# A nanobody against the charged and apolar surface of a NIPSNAP protein

This site on a NIPSNAP protein posed a problem of mixed chemistry. Arginine, lysine and acidic side chains lay among apolar residues and stretches of accessible backbone, spread over helices, strands and loops. A binder had to cover the apolar surface while finding partners for the polar groups it buried.

Target sequence: MQDRLRRWGLTAATLTAAALFTIPTSATERATMIEQLRIYEIFESNKDAFHARFRDHAARIMKTYGFDIAAMWEAKTKDRTEFVYVLRWPDEATMRESWARFMQDAEWSRIKDSSAAEHGRMVGAIEERVMQRTSYSP

Starting nanobody (VHH, 118 residues): QVQLVESGGGLVQAGGSLRLSCVVSGSISSIYSMGWYRQAPGKQRELVAAITSAGVTNYVDSVKGRFTISKDNAKKTVYLQMNSLKPEDTADYFCNLDDKINPRGDVWGQGTQVTVSS

Structure prediction before any mutation:
């Protein structure tokens, strides 16, 4: 019996049901949205542990508090390595509330404590910009 | 609101010792780590030593075996004991903390100058 035909038929049947995704329709809603740039100093000696913690734990837990991570980068400047990410928020009040709840999360607190006990300090200086998208931005 | 005040900098001859102190004012029960950074003229600020709430320490390689970071929770003070000082240790030294509950980041002191003459 050919399993290829069964997979093919199921894939074709589901295509039409997925067409109902809506695009954000309000220019006012987009005009009130903000973005939050976060720049962490990280260290070459333990950055693999930092990335593992963020990838496997922080990002997942953030999502449960309504964080919307647009992108994440590693960057190098003159004398340091950085982890850079952008968050999207509907407004600043939501941003502040979600951050407060995330920072008090018990699982995240335990993970930070255990990783610090094993690897030492993994995040140095932090820079932040709370930004409003320009009208001509894509 | 948390403030950091450094002290203990000065002029010292090569081979000498200094002890830097960083006094923390305000509520600090939520700190993950304290650190000392330094900035030499024309260079970027670099981490020198850090200590976590659990007492785990990190050092930049150039100071290992010569510098010791420690803390006294009762005095809300972090120390940097600097031994066998070298001219290349000349810099402004800054205390820094990572606030456990403040997502906007870290707190910096105003710095203390260390000058090591040959």
């Amino acid at each position: 019996m050919q399993d290829r035909l069964r997979r093919w038929g199921l894939t074709a049947a589901t295509l039409t049901a997925a067409a109902l995704f809506t695009i954000p329709t309000s220019a006012t809603e987009r005009a009130t949205m903000i973005e939050q740039l976060r720049i962490y100093e990280i260290f070459e000696s333990n950055k693999d542990a930092f990335h593992a913690r963020f990838r496997d734990h922080a990002a997942r837990i953030m999502k449960t508090y309504g964080f919307d991570i647009a992108a994440m980068w590693e960057a190098k400047t003159k004398d340091r390595t950085e982890f850079v990410y952008v968050l999207r928020w509907p407004d600043e009040a939501t941003m502040r509330e979600s951050w407060a709840r995330f920072m008090q999360d018990a699982e995240w607190s335990r993970i930070k404590d255990s990783s610090a006990a094993e690897h030492g300090r993994m995040v140095g200086a932090i820079e932040e910009r709370v930004m409003q998208r320009t009208s001509y931005s894509p | 609101q948390v403030q950091l005040v450094e002290s203990g900098g000065g002029l010292v001859q090569a081979g000498g010792s200094l002890r830097l102190s960083c006094v923390v004012s305000g509520s600090i029960s939520s700190i993950y780590s304290m650190g000392w950074y330094r900035q030499a003229p024309g260079k970027q600020r670099e981490l020198v030593a850090a200590i976590t709430s659990a007492g785990v320490t990190n050092y930049v390689d150039s100071v290992k075996g010569r510098f010791t970071i420690s803390k006294d929770n009762a005095k809300k003070t972090v120390y940097l004991q600097m031994n066998s000082l070298k001219p290349e240790d000349t810099a402004d030294y800054f205390c820094n903390l990572d606030d456990k509950i403040n997502p906007r980041g870290d707190v910096w002191g105003q710095g203390t100058q260390v000058t090591v003459s040959s």

Every structure described here was modelled, and every gain, loss or tie was computed rather than measured. Residues are numbered sequentially along each chain, not by an antibody scheme. Each trial made two swaps in the nanobody and was compared with the parent, the best design up to that point.

## The target's Arg121 loop and the nanobody's CDR3

Trial 1, N96D+I101L in CDR3, left predicted binding essentially unchanged. Asn96 had hydrogen-bonded to target Arg121, and Asp96 made this a salt bridge, but the nanobody's Ser33 lost its own hydrogen bond to that arginine. One polar contact may simply have offset the other. Leu101, like the isoleucine before it, only grazed target Met103, and it also brushed target Gln104. The parent was kept.

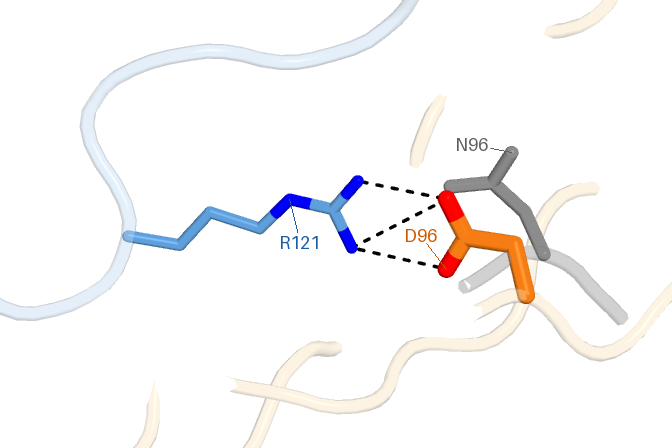
N96D beside target Arg121, with the old side chain in gray, the new one in orange and target residues in blue. The close-ups each come from a single predicted structure, whose polar contacts are dashed; the discussion ignores those that don't recur across predictions.

In trial 2, K100D+D106S in CDR3 ranked level with the parent and was not adopted. Both original residues had made only faint contact. Asp100 packed against target Met103 and formed a salt bridge with target Lys112, while Ser106 hydrogen-bonded to the backbone of target Ile126. The nanobody's Tyr32, however, lost its hydrogen bond to Lys112, and the new contacts brought no net gain.

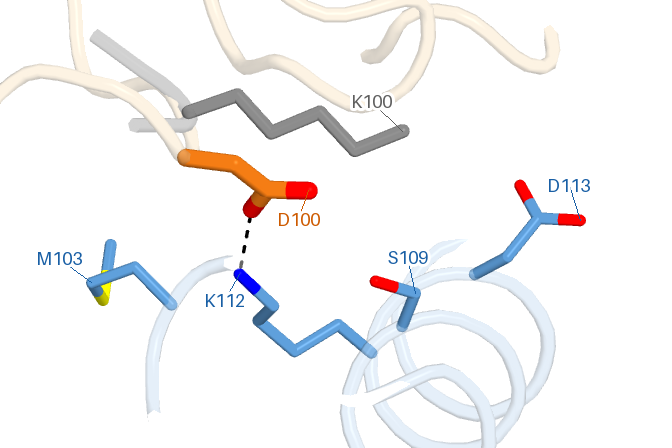
K100D with target Met103, Ser109, Lys112 and Asp113.

S33I+G105A, tested in trial 3, ranked far lower, and no reliable complex was predicted. Ser33 in CDR1 had both packed against and hydrogen-bonded to target Arg121, whereas Gly105 in CDR3 had only skimmed target Ile126. Isoleucine added bulk and removed a hydroxyl beside the arginine, though the loss of glycine's backbone freedom could also have contributed.

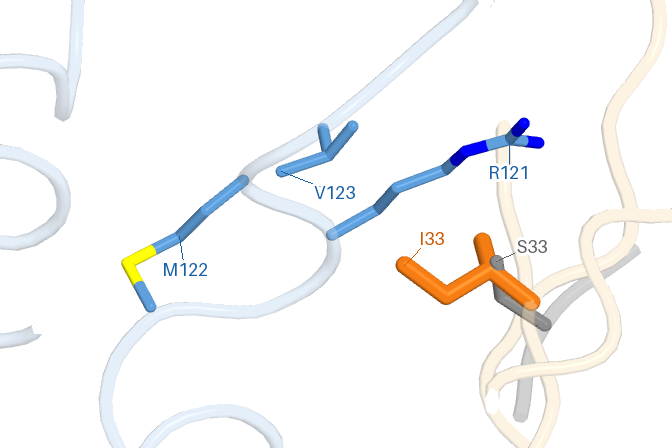
S33I overlaid on the parent's pose, with target Arg121, Met122 and Val123.

Trial 4, S33E+P103S, also underperformed badly in silico, giving no trustworthy pose. Glutamate might have complemented target Arg121 in charge, but it was much longer than the serine it replaced. Pro103 in CDR3 had packed on target Trp99 and hydrogen-bonded through its backbone to target Arg38, and serine offered less apolar surface there. Either swap could have been responsible.

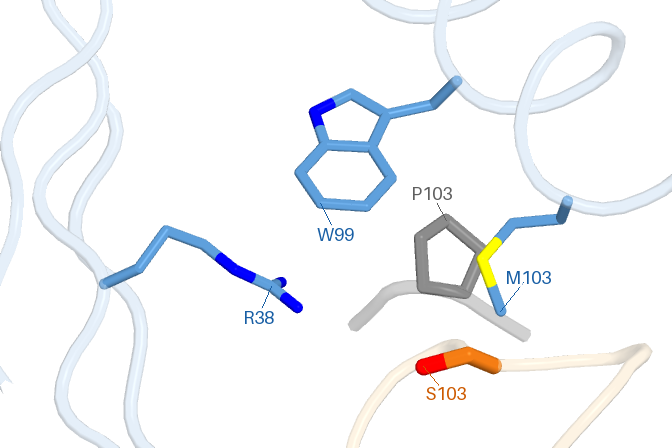
P103S overlaid on the parent's pose, with target Arg38, Trp99 and Met103.

## CDR3 and CDR2 against the target's helices

In trial 5, I101F+R104Y in CDR3 improved predicted binding and became the parent. Phe101 packed on target Gln104, where isoleucine had hardly reached the target at all. Tyr104 gave up the arginine's salt bridge with target Glu128 and instead lay against that residue and target Trp99. Elsewhere, the nanobody's Lys100 gained a backbone hydrogen bond to target Lys112, and its Asp106 formed a salt bridge with target Arg121. The broad aromatic rings may have seated the loop better, although their separate effects were unresolved.

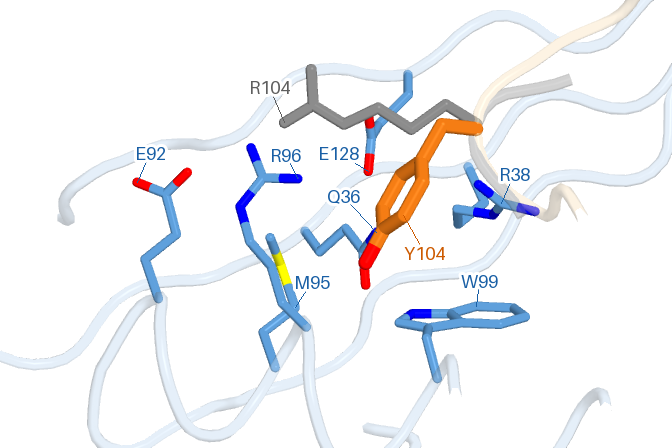
R104Y among target residues including Arg38, Met95, Arg96, Trp99 and Glu128.

Trial 6, T52I+D106I, outperformed that parent in silico and replaced it. In CDR2, Ile52 packed on target Ala116 and Gly120, as threonine had. In CDR3, Ile106 traded the aspartate's salt bridge with target Arg121 for packing on target Ile126. Apolar contact with this strand plausibly helped, since it avoided the cost of stripping water from a charge. The gain came even though the nanobody's Val56 left target Gly120 and its Tyr104 left target Trp99.

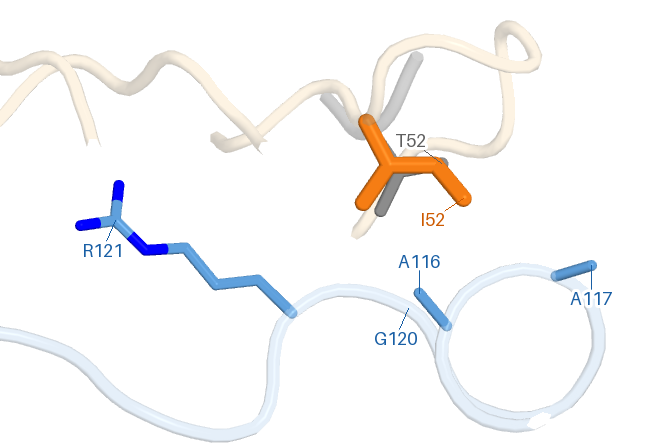
T52I with target Ala116, Ala117, Gly120 and Arg121.

S33T+N58D, in trial 7, was a much poorer predicted binder and could not be placed with confidence. Threonine kept the hydroxyl of Ser33 but added a methyl group beside target Arg121. Asn58 in CDR2 had hydrogen-bonded to that arginine's backbone, and aspartate, though similar in shape, lacked the amide's donor group. Both swaps looked conservative, but both fell against the same target residue.

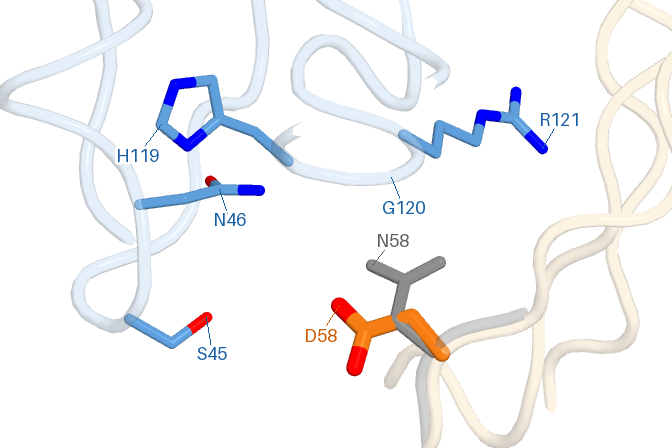
N58D overlaid on the parent's pose, with target Asn46, His119, Gly120 and Arg121.

Trial 8 combined I52D+N58W in CDR2 and ranked far below the parent, with no dependable binding mode. Aspartate put a charge where Ile52 had covered target Ala116 and Gly120, neither of which could pair with it. Tryptophan put a large ring where Asn58 had bonded to the backbone of target Arg121. Burial of charge and crowding were both plausible causes.

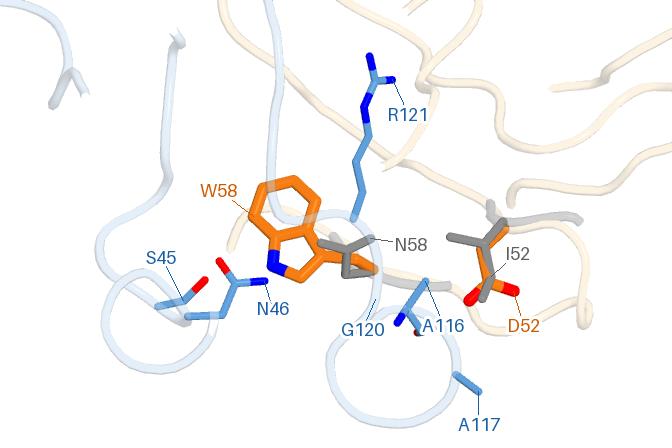
I52D+N58W overlaid on the parent's pose, with target Asn46, Ala116, Ala117, Gly120 and Arg121.

With K100Q+I106A in CDR3, trial 9 was far inferior by the score and yielded no convincing complex. By then, Lys100 packed on and hydrogen-bonded to target Ser109, formed a salt bridge with target Asp113 and bonded through its backbone to target Lys112. Glutamine removed the charge, while alanine shortened the side chain that had rested on target Ile126. Both positions had tolerated swaps in trial 2, when their contacts were faint, so their importance may have depended on the rest of the loop.

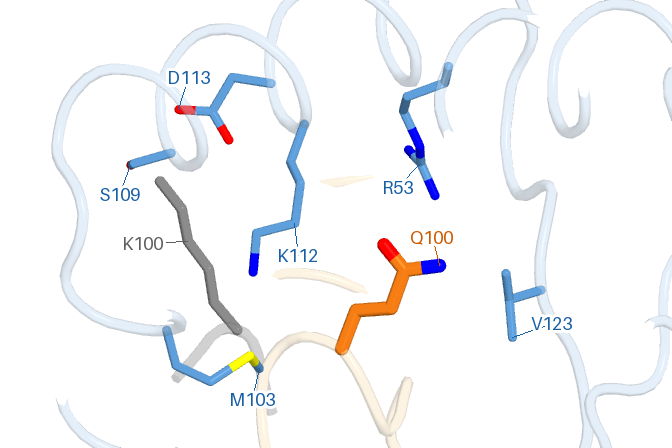
K100Q overlaid on the parent's pose, with target Met103, Ser109, Lys112 and Asp113.

Trial 10, P103L+I106L in CDR3, made no appreciable difference to predicted binding, so the parent stood. Leu103 preserved the proline's backbone hydrogen bond to target Arg38 and its packing on target Trp99 and Met103, suggesting that apolar bulk could substitute for the ring. Leu106 rested on target Gly124 instead of Ile126. The nanobody's Asn58 gained packing on target Gly120 and Arg121, while its Tyr32 lost a hydrogen bond to target Arg53.

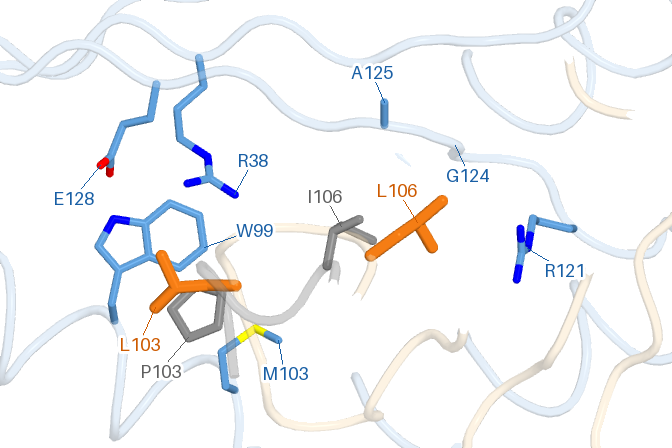
P103L+I106L with target Arg38, Trp99, Met103, Gly124 and Ala125.

## CDR1 and CDR2 along the target's Lys112–Arg121 segment

In trial 11, Y32E+N58L sharply reduced predicted binding, leaving no credible pose. Tyr32 in CDR1 had hydrogen-bonded to target Arg53 and the backbone of target Lys112, while packing on Lys112 and Ala116. Glutamate matched the nearby positive charges but probably could not replace the ring's surface. Leu58, meanwhile, had no polar side-chain group to offer the backbone of target Arg121.

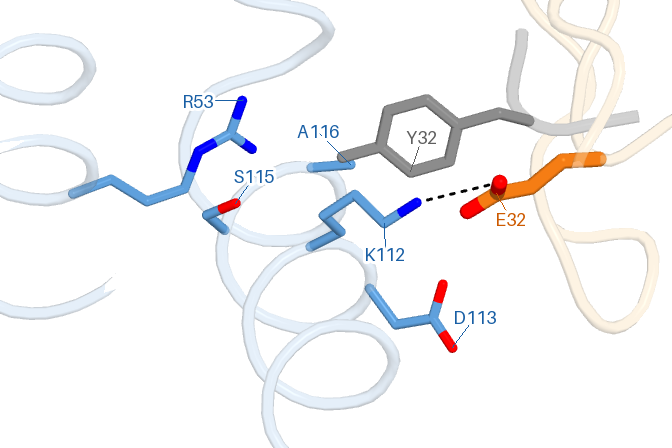
Y32E with target Arg53, Lys112, Asp113, Ser115 and Ala116.

Trial 12, I52T+A54P in CDR2, ranked higher and became the parent. The restored Thr52 kept the packing on target Ala116 and Gly120, reached Arg121 and hydrogen-bonded to the backbone of Ala116. Ala54 had made no steady contact, whereas Pro54 packed on target Ala116 and Ala117. The nanobody's Val56 and Asn58 both settled against target Gly120, and Asn58 gained a hydrogen bond to the backbone of target His119. Proline may have stiffened the loop in a shape that suited this helix end, but neither swap was tested alone.

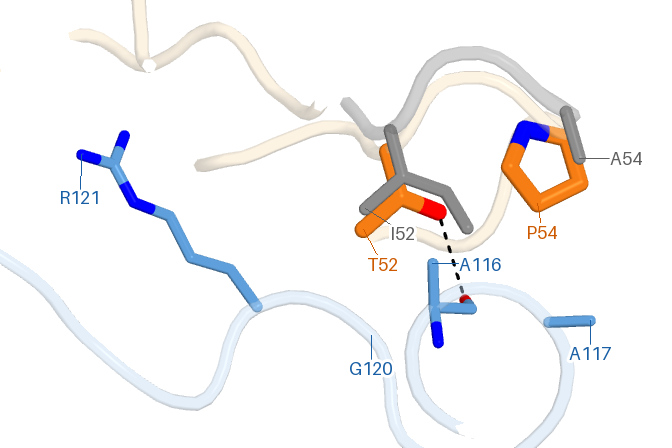
I52T+A54P with target Ala116, Ala117, Gly120 and Arg121.

## CDR3 at the helix and strand surfaces

N102G+P103A made trial 13 a far poorer predicted binder. Position 102 only brushed target Met103, before and after. Ala103 lost the proline's packing on target Trp99 and its backbone hydrogen bond to target Arg38, and scarcely reached Met103. The nanobody's Asn58 also lost its bond to target His119, and new packing of framework Trp108 on target Ala125 did not compensate. Given the tolerance for leucine, alanine was probably too small, though glycine may also have loosened the loop.

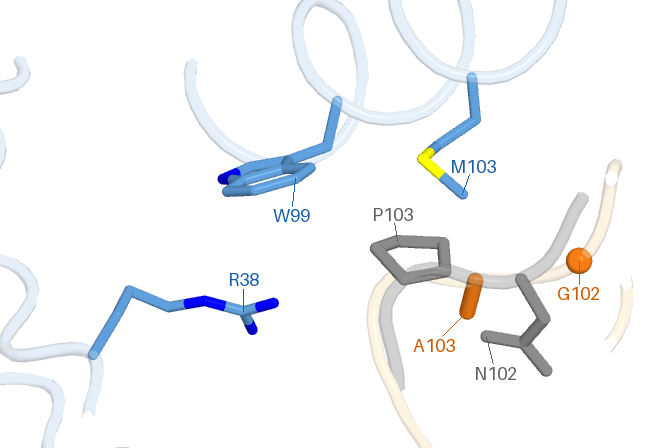
N102G+P103A with target Arg38, Trp99 and Met103.

Trial 14, Y104R+I106D, restored two starting residues and greatly reduced predicted binding. Arg104 packed on target Glu128, as tyrosine had, and recovered the salt bridge, but it also came close to the like-charged target Arg96. Asp106 hydrogen-bonded to the backbone of target Ile126, which Ile106 now only grazed. In the other loops, Tyr32 lost contact with target Ala116, and Asn58 with target His119 and Gly120. Repulsion and these distant losses may have outweighed the added polar bonds.

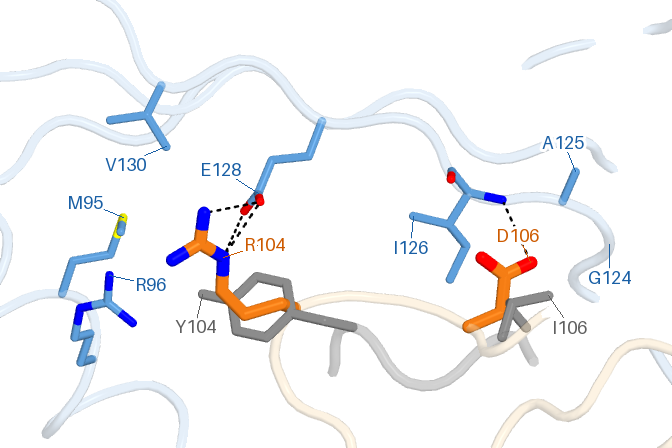
Y104R+I106D with target residues including Arg96, Ile126 and Glu128.

## The nanobody's surroundings of target Arg121

In trial 15, M34R+D98A ranked much lower. Position 34 in CDR1 and position 98 in CDR3 made only marginal contact with target Arg121 in either design, so their direct contacts did not explain the drop. The nanobody's Tyr32, however, lost its hydrogen bonds to target Arg53 and Lys112 and its packing on Ala116. Residue 34 usually points into a nanobody's core, where an arginine could have distorted CDR1.

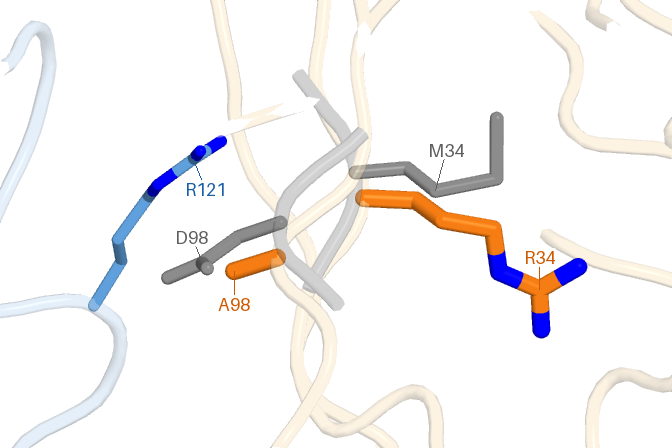
M34R+D98A with target Arg121.

Trial 16, S33D+N102I, substantially underperformed in silico, and its pose was unreliable. Asn102 in CDR3 had hardly touched target Met103, whereas Ser33 had been closely engaged with target Arg121. Isoleucine, glutamate, threonine and now aspartate at position 33 had all accompanied the same result. This suggested little room beside the arginine, whatever the charge, although each came with a second swap.

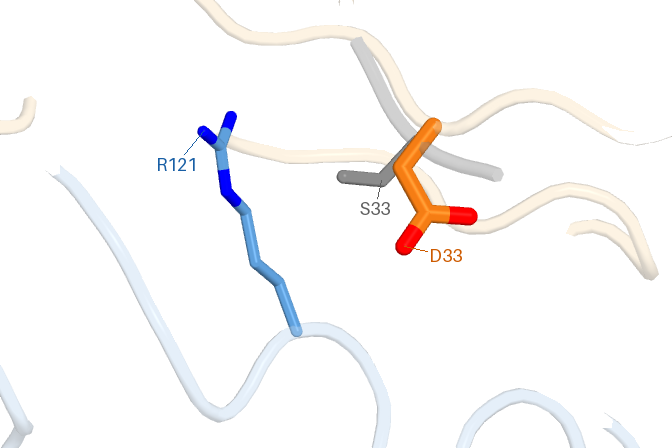
S33D overlaid on the parent's pose, with target Arg121.

G35N+T52V, in trial 17, was far inferior by the score, with no well-defined complex. Valine kept the shape of Thr52 but lacked the hydroxyl for bonding to the backbone of target Ala116. Isoleucine had been accommodated there earlier, however, so suspicion fell more on position 35 in CDR1, where asparagine replaced a glycine lying just within reach of target Arg121.

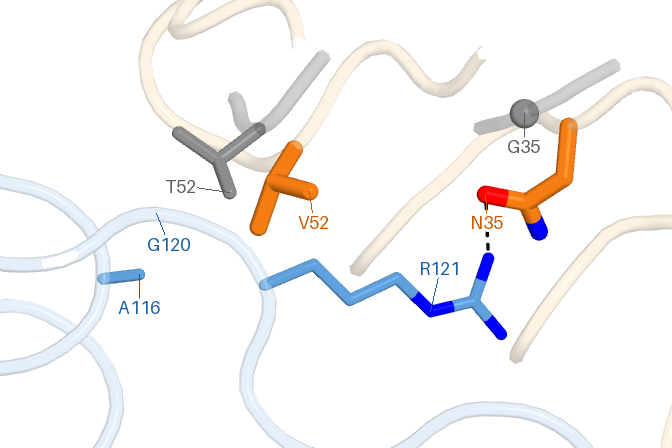
G35N+T52V overlaid on the parent's pose, with target Ala116, Gly120 and Arg121.

## The assembled interface

The best design came from trial 12 and carried A54P+I101F+R104Y+D106I relative to the start. It ranked far higher than the starting nanobody, and its interface was predicted with confidence.

Final sequence: QVQLVESGGGLVQAGGSLRLSCVVSGSISSIYSMGWYRQAPGKQRELVAAITSPGVTNYVDSVKGRFTISKDNAKKTVYLQMNSLKPEDTADYFCNLDDKFNPYGIVWGQGTQVTVSS

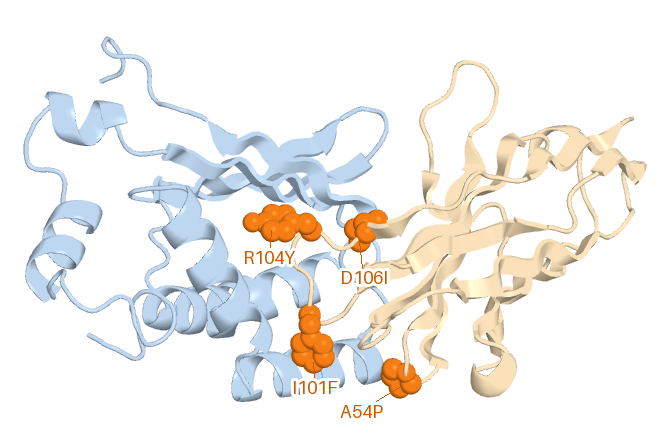
The final complex, with the target in pale blue, the nanobody in pale orange and side chains differing from the start as orange spheres.

## What this target wants from a binder

The predictions favored small or neutral polar residues around target Arg121, namely the nanobody's Ser33, Ala50, Asn58 and Asn96, with aspartate tolerated at 96. Thr52, Pro54 and Val56 supplied compact surfaces for the target's Ala116, Ala117 and Gly120, and Thr52 and Asn58 bonded to target backbone. Tyr32 provided a ring and hydrogen bonds at target Arg53 and Lys112, while Lys100 paired with target Asp113.

In CDR3, the predictions favored aromatic residues at 101 and 104, proline or leucine at 103 against target Trp99 and Met103, and isoleucine or leucine at 106, although Ile106 ended with little direct contact. Framework residues Tyr37, Gln44 and Leu47, never varied, met target Glu41, Asp79 and Phe43, respectively.

Because swaps came in pairs, the warnings were inferences. The predictions argued against enlarging positions 33 or 35, replacing Tyr32 or Asn58, introducing charge at 34 or 52, shrinking 103, and placing arginine at 104 near target Arg96. An added salt bridge did not by itself mark a better design, and the higher-ranked variants each added apolar or aromatic packing.